The starting design is an antibody Fv directed at 4a-hydroxytetrahydrobiopterin dehydratase from Thermoproteaceae. Its CDR-H3 lies along a strand near the target's N terminus, its CDR-H2 rests against a helix, and its light chain reaches both.

Target sequence: MAMEEYLVYRLKFKSFSHAAEFLKRVAEVADRLGHHPDVELKYVNLTLRLTTNDAGNKITEKDRRLAEEIEKIIAEMRDYFA

Starting design: VH: QVQLVQSGAEVKKPGASVKVSCKAFGYTFTYYWIHWVRQAPGQGLEWVGWISPRRGVTRYAQKFQGRVTMTRDTSISTAYMELSRLRSDDTAVYYCARLTNFMQYVFDSWGQGTMVTVSS VL: DIQMTQSPSSVSASVGDRVTIACQASQYIDDFLNWYQQRPGKAPQLLIYAASNLYSGVPSRFSGSGSGTDFTLTINSLQPEDFATYYCQQQLLFHATFGGGTKLEIK

The two are predicted to dock like this:
């Protein structure tokens, strides 16, 4: 079985509501790009994993573009993080 | 191959400022965050802060708030750390390190270190 | 801020010994714990990531364990080249905190 590769973002928020608002912003960008992260939200701890499934779970330019947009959102919402 | 090359040693007087550079080679500079970590003689590693090269966004350890500024010039793949109002306990080796988020957050490449000596 | 507490601060051991170094986080950090080795005069080098995964090229005599707040680094069958200082490091939410370090001296 080929090894899964991904880019990861692990973020801790001040509150569950802050995490939800951040994730909504990520969702809007992902929908526009047609490329989505795997998401794991446990209370205030959000994990995003970016990979391209139809490229054999490898990192492609689609993942790099999504990462760029996620980092833009991180910068805009920096006051949301613990 | 990935390499981070830092500027040379500095000797400064108390109250002065120092600016250390970190030039990246062998990778796409804007894809990875740069962290700065210092080590006083005979002491442990102390995290100073980070910069996102793509956006210029920074975060500093509380101890350094108001005295440290991190910048970068993406056209020459170089990150900078400036520390102001120096005092003798700022004497340390200052490292830059590349943070990757490939699979996990790690510092997978370190600069050689820049010795900053603060003495009267 | 998350505090990282390492123990012991130093240890003397002989070649062939088993050495265990402890690291404790002041709050839950899941498995976001790395170990670095620093030889004198050199920059730190990554040894273990995500609490238990050996970085590429690291000898199998090194192992890591733990999750949550309590972590250990173990060196089985200590070798002369393992004389160094070892640091644990948490990496959660773009904030890095190092333990105080453990200096390993070979008898």
């Amino acid at each position: 079985m080929a090894m899964e590769e991904y880019l990861v973002y692990r973020l801790k928020f001040k509150s569950f509501s802050h995490a939800a608002e951040f994730l909504k912003r990520v969702a809007e960008v992902a929908d526009r790009l047609g490329h989505h992260p795997d998401v794991e939200l446990k209370y205030v701890n959000l994990t995003l994993r970016l990979t391209t499934n139809d490229a054999g779970n490898k990192i492609t330019e689609k993942d790099r573009r999504l990462a760029e947009e996620i980092e833009k959102i991180i910068a805009e919402m920096r006051d949301y993080f613990a | 191959q990935v390499q981070l090359v830092q500027s040379g040693a500095e000797v400064k007087k108390p109250g002065a400022s120092v600016k250390v550079s970190c030039k990246a080679f062998g990778y796409t500079f804007t894809y990875y965050w740069i962290h700065w970590v210092r080590q006083a003689p005979g002491q442990g590693l102390e995290w100073v802060g980070w910069i996102s090269p793509r956006r210029g966004v920074t975060r500093y350890a509380q101890k350094f708030q108001g005295r440290v500024t991190m910048t970068r010039d993406t056209s020459i793949s170089t990150a900078y750390m400036e520390l102001s109002r120096l005092r003798s306990d700022d004497t340390a080796v200052y490292y830059c390190a590349r943070l990757t988020n490939f699979m996990q957050y790690v510092f997978d490449s370190w600069g050689q270190g820049t010795m900053v000596t603060v003495s009267s | 801020d998350i505090q990282m507490t390492q123990s012991p601060s130093s240890v003397s051991a002989s070649v062939g010994d088993r050495v265990t170094i402890a690291c404790q986080a002041s709050q839950y950090i899941d498995d976001f714990l790395n170990w670095y080795q620093q030889r004198p005069g050199k920059a730190p080098q990554l040894l273990i990531y995500a609490a238990s995964n050996l970085y590429s090229g690291v000898p199998s005599r090194f192992s890591g364990s733990g999750s949550g707040t309590d972590f250990t680094l173990t060196i089985n069958s200590l070798q002369p080249e393992d004389f160094a200082t070892y640091y644990c490091q948490q990496q959660l939410l773009f904030h890095a905190t190092f333990g105080g370090g453990t200096k390993l001296e070979i008898k």

The structures and binding effects described here, however plausible, are computed rather than measured. Numbering is sequential along each chain. Binder residues are marked VH or VL, and unmarked residues are the target's.

VH Asn101 and VH Met103 form backbone hydrogen bonds with Val8 and Tyr6, while VH Phe102 lies against Glu5 and Ile59. Arg10 has a salt bridge to VL Asp31, a packing partner in VL Phe32, and a hydrogen bond between its backbone and VH Tyr105. On the helix, VH Arg54 pairs with Glu68, VH Trp33 hydrogen-bonds to Glu71, VH Arg55 leans on Lys72, and VL Phe94 covers Ile74. Each variant is compared with its parent, the best design so far.

The first variant combines VH V57L and VH N101L, and the prediction is reduced binding. VH Leu57 sits more fully on Ala75 than valine does. VH Leu101 keeps the backbone pairing with Val8, but shifts its packing from Leu7 and Val8 to Tyr9 and cannot make asparagine's side-chain hydrogen bond to the Val8 backbone. That loss may outweigh the added packing.

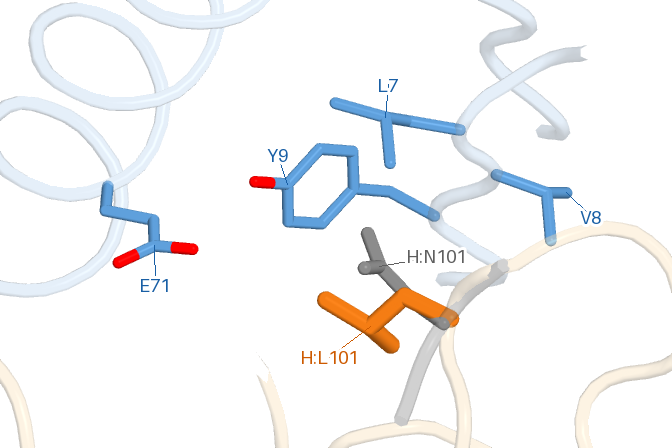
VH N101L is shown with the old side chain in gray, the new one in orange, and target residues Leu7, Val8, Tyr9 and Glu71 in blue. Each close-up shows one of several predicted models, with close polar atoms joined by dashes; the discussion ignores those that don't recur across predictions.

Together, VH R54Y, VH R55K and VH F102R are likely a large setback. The variant cannot be placed reliably, so its contacts are unknown. The edits remove the charge that pairs with Glu68 and the ring that covers Ile59, and either could matter.

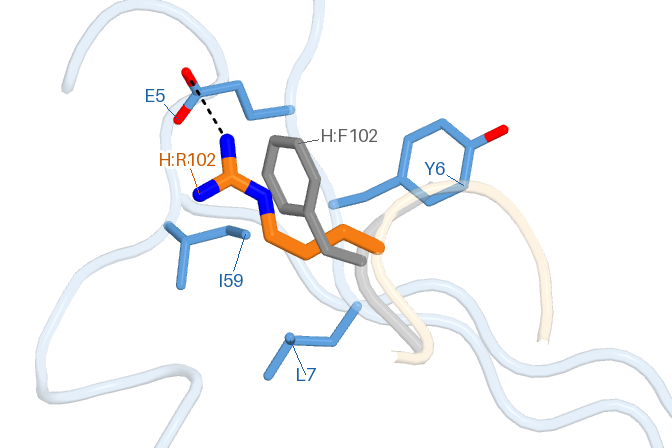
VH F102R is shown beside Glu5, Tyr6, Leu7 and Ile59.

With VH N101W and VL F32R, predicted binding is far weaker than the parent's. No dependable pose emerges. Tryptophan may be too bulky where the loop meets the strand, and the arginine would bring a positive charge next to Arg10.

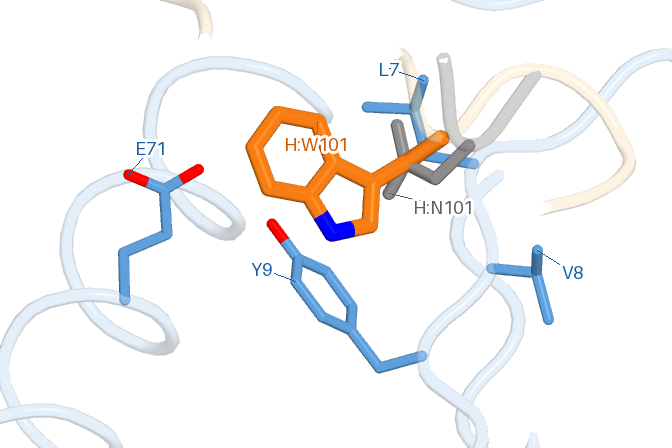
VH N101W is shown with Leu7, Val8, Tyr9 and Glu71.

Combining VH R55I, VL L93K and VL F94S seems to hurt badly, and leaves the modelled placement uncertain. Serine gives up the ring on Ile74, while lysine adds charge near Arg10 and Leu11, plausibly a poor match for both.

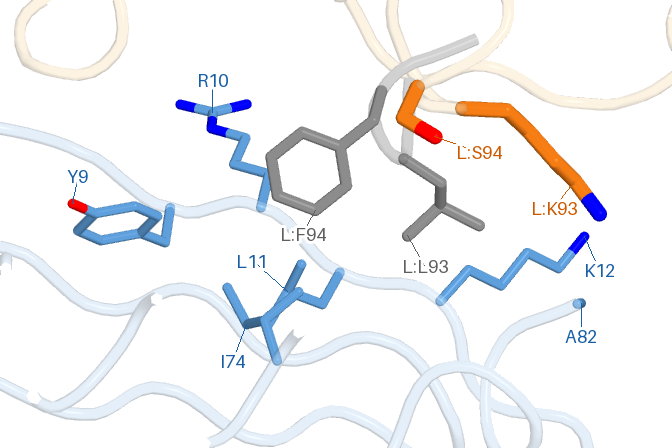
VL F94S and VL L93K are overlaid on the parent's pose near Arg10, Leu11 and Ile74.

For VH M103Y, VH Q104I and VL F94V, the prediction is greatly reduced binding. Without a trustworthy structure, only the old contacts offer clues. A rigid tyrosine may fit Glu5 and Tyr6 less well than flexible methionine, and valine has less reach toward Ile74.

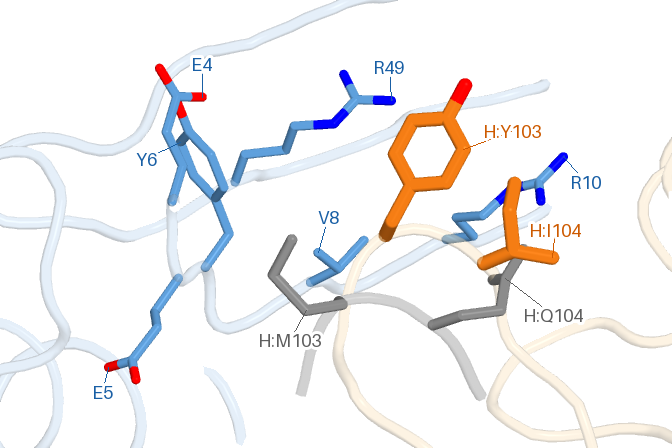
VH M103Y and VH Q104I are shown with Glu5, Tyr6, Val8 and Arg10.

The variant with VH R54Y, VH F102N and VH Q104Y is likely a major step back. Its pose is unresolved. Again the edits remove both the partner of Glu68 and the ring on Ile59, so their effects cannot be separated.

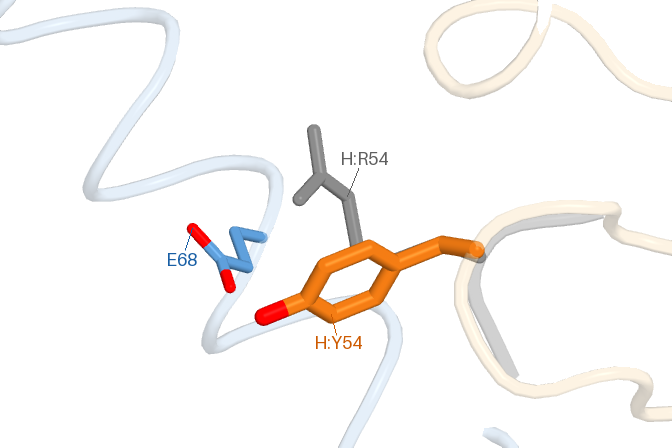
VH R54Y is overlaid on the parent's pose beside Glu68.

With VH Y32W and VH F102H, binding is expected to fall below the parent's. VH Trp32 finds no stable partner, where tyrosine grazes Arg64. VH His102 keeps Ile59 but leaves Glu5, and VH Trp33 loses its bond to Glu71. The smaller, more polar histidine may cover its patch less well.

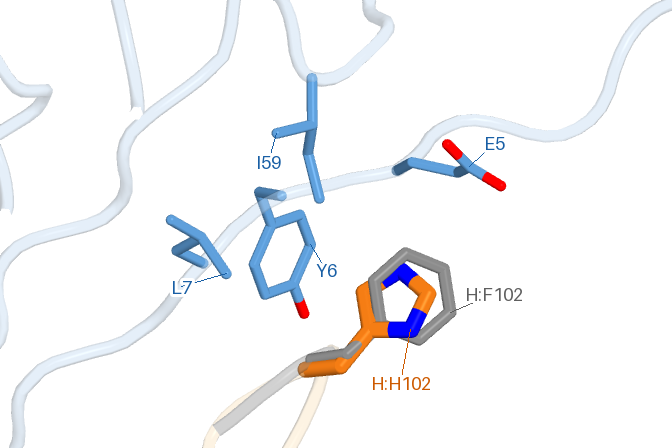
VH F102H is shown among Glu5, Tyr6, Leu7 and Ile59.

Making VH S52R, VH R54N and VL F94V appears to do considerable harm. No reliable complex is predicted. Asparagine cannot form the Glu68 salt bridge, valine offers Ile74 less surface, and arginine needs room where serine has no lasting target contact. The starting design remains the parent.

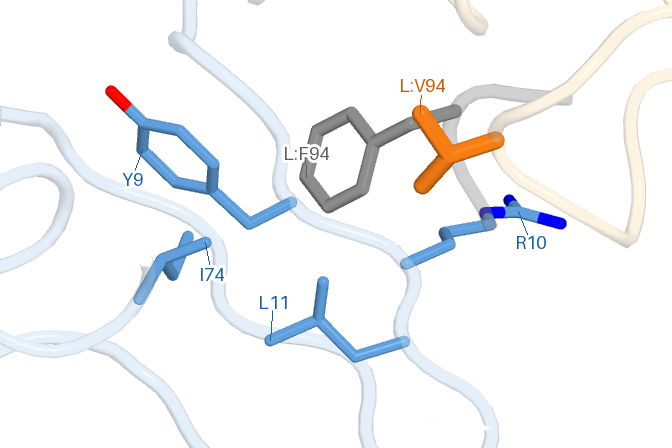
VL F94V is overlaid on the parent's pose near Tyr9, Arg10, Leu11 and Ile74.

For VH Y105F with VL F32W, the prediction is greatly enhanced binding. Lacking the hydroxyl, VH Phe105 gives up the bond to the Arg10 backbone and settles against Val8 and Arg10. VL Trp32 keeps Arg10 and extends to Leu11, Asn45 and Leu46. Elsewhere, VH Trp33 trades its Glu71 bond for contact with Tyr9, and VL Asp30 pairs with Lys42, though it also nears the like-charged Glu40. Broader aromatic coverage of the strand probably explains the gain, but neither edit is tested alone. Both are carried forward.

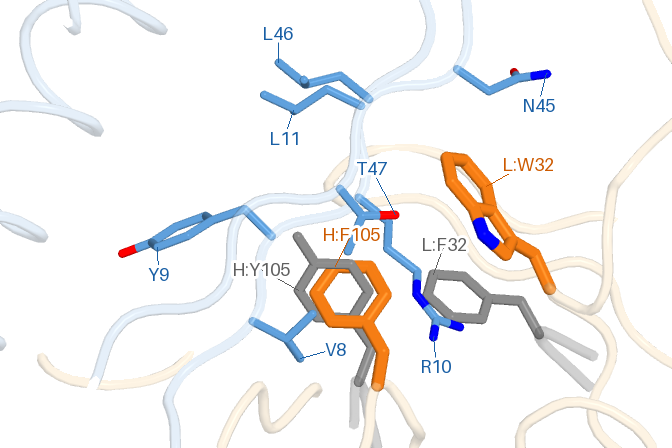
VL F32W and VH Y105F are shown with Val8, Tyr9, Arg10, Leu11, Asn45 and Leu46.

VH R55F with VH Q104S is likely an improvement. Where arginine meets only Lys72, VH Phe55 spreads over Glu71, Lys72 and Ala75. A neutral ring may suit the aliphatic parts of these side chains better than a positive charge beside lysine. VH Ser104, like the glutamine it replaces, only skims the strand. Both edits join the parent.

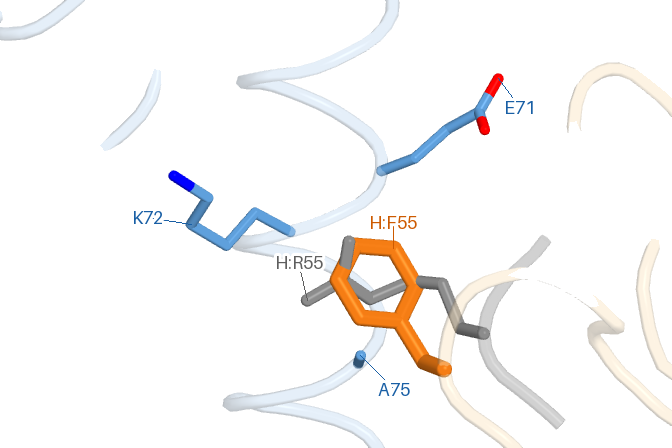
VH R55F is shown against Glu71, Lys72 and Ala75.

With VH R54K, VH R59W and VL A50N, predicted binding is weaker than the parent's. VH Lys54 forms a salt bridge with Glu68, and VL Asn50 stays at the fringe of Arg10. VH Trp59 rests on Arg78 but loses arginine's hydrogen bonds to the backbone of Phe81 and Ala82, possibly a poor exchange at the polar chain end.

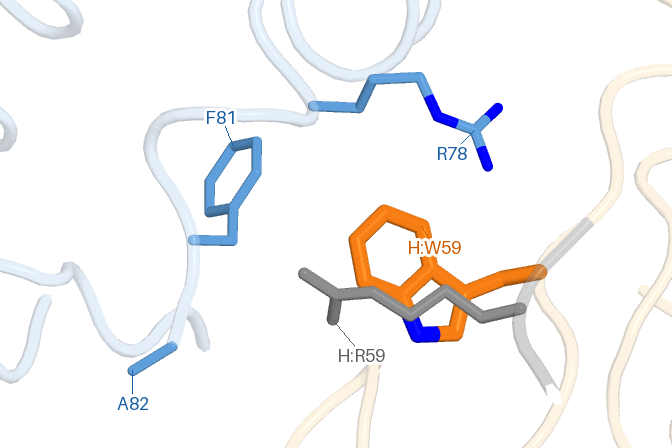
VH R59W is shown with Arg78, Phe81 and Ala82.

The pairing of VH V57A and VL L92D seems to hurt. VH Ala57 still meets Ala75, and VL Asp92 brushes Arg10 and Lys12, where leucine has no persistent contact. The contacts do not explain the decline.

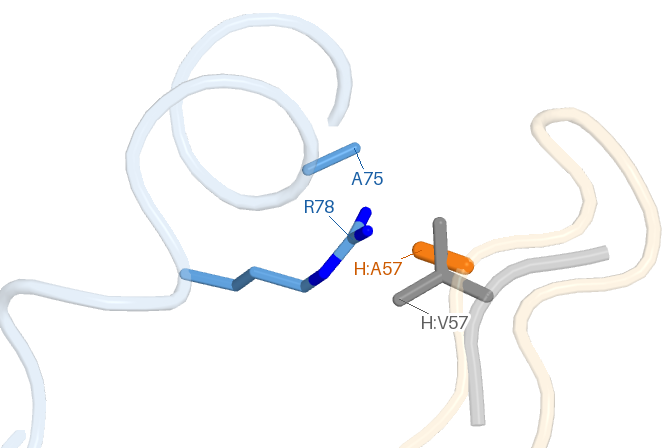
VH V57A is shown near Ala75 and Arg78.

For VH F102R with VL L93V, the prediction is reduced binding. VH Arg102 keeps Ile59 and gains a salt bridge to Glu5, but it approaches Arg64, and repulsion may cancel the benefit. VL Val93 gains a backbone hydrogen bond with Arg10 and retains Leu11, while losing leucine's contact with Ile74.

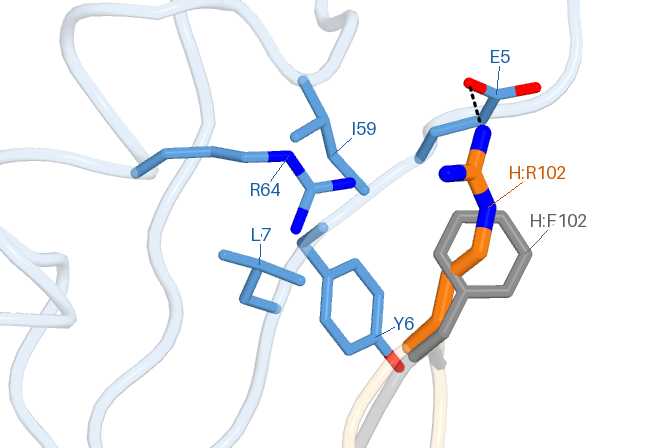
VH F102R is shown with Glu5, Leu7, Ile59 and Arg64.

The combination of VH Y31D, VL L93V and VL F94S is likely a step forward. VL Val93 again bonds to the Arg10 backbone, this time holding both Leu11 and Ile74. VL Ser94 exchanges packing against Ile74 and Phe81 for a hydrogen bond to the Ala82 backbone, and VH Trp33 regains Glu71. Neither side chain at VH position 31 engages the target steadily here. Both VL edits appear earlier in losing variants, so their value may depend on what accompanies them. All three are kept.

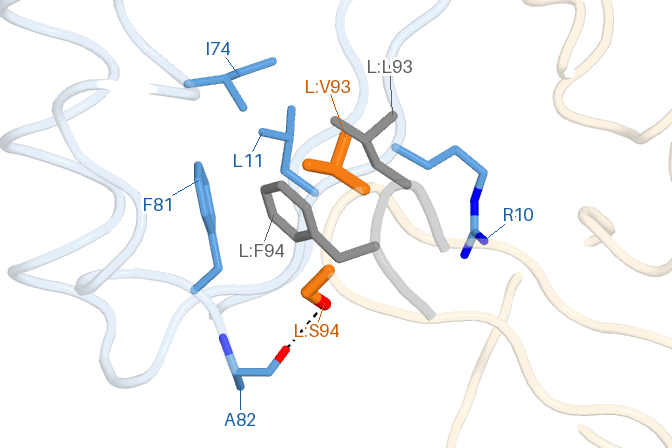
VL L93V and VL F94S are shown with Arg10, Leu11, Ile74, Phe81 and Ala82.

With VH F55D and VL W32V, binding is expected to fall far below the parent's. VH Asp55 leaves Glu71 and Lys72 and scarcely reaches Ala75. VL Val32 holds Arg10 but loses Val8, as does the side chain of VH Asn101. Removing both rings probably loosens the fit on helix and strand together.

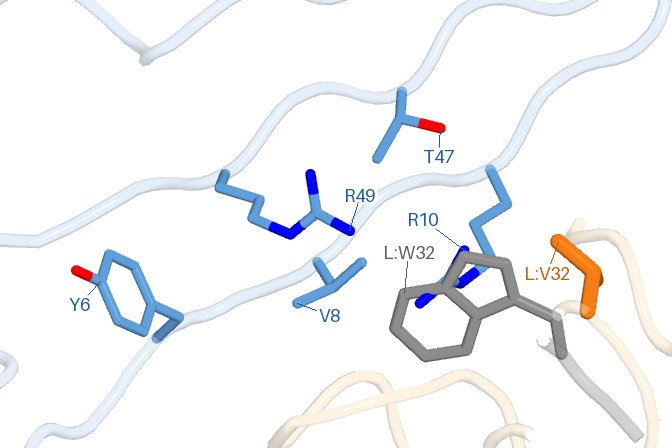
VL W32V is shown with Val8, Arg10, Thr47 and Arg49.

The best design overall carries VH Y31D, R55F, Q104S and Y105F, with VL F32W, L93V and F94S. It is predicted to bind far better than the start, through a confidently modelled interface.

Final design: VH: QVQLVQSGAEVKKPGASVKVSCKAFGYTFTDYWIHWVRQAPGQGLEWVGWISPRFGVTRYAQKFQGRVTMTRDTSISTAYMELSRLRSDDTAVYYCARLTNFMSFVFDSWGQGTMVTVSS VL: DIQMTQSPSSVSASVGDRVTIACQASQYIDDWLNWYQQRPGKAPQLLIYAASNLYSGVPSRFSGSGSGTDFTLTINSLQPEDFATYYCQQQLVSHATFGGGTKLEIK

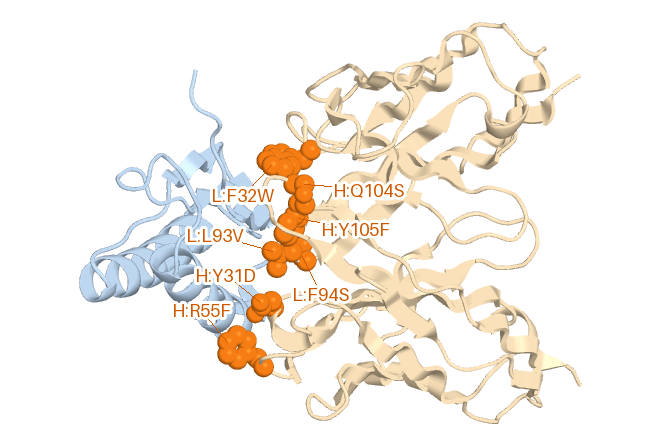
The final complex is shown with the target in pale blue, the binder in pale orange, and the side chains that differ from the start as orange spheres.

The predictions favor a binder that hydrogen-bonds to the backbone of the target's N-terminal stretch and covers its side chains. VH Met103, VH Asn101 and VL Val93 pair with Tyr6, Val8 and Arg10, and the small amide of VH Asn101 adds its own bond. Aromatic rings supply the cover: VH Phe102 on Leu7 and Ile59, and VH Phe105 and VL Trp32 on Val8 and Arg10. Along the helix, the favored design has VH Trp33 and VH Phe55 at Glu71, a long basic side chain at VH position 54 beside Glu68, and valines on Ile74 and Ala75. Polar VH Arg59 and VL Ser94 bond to backbone near the C terminus.

Because every variant combines edits, the cautions are inferences. The predictions argue against bulky nonpolar residues at VH position 101, polar or charged ones at VH position 102, removing the charge facing Glu68, adding positive charge near Arg10, and giving up the rings of VH Phe55 and VL Trp32.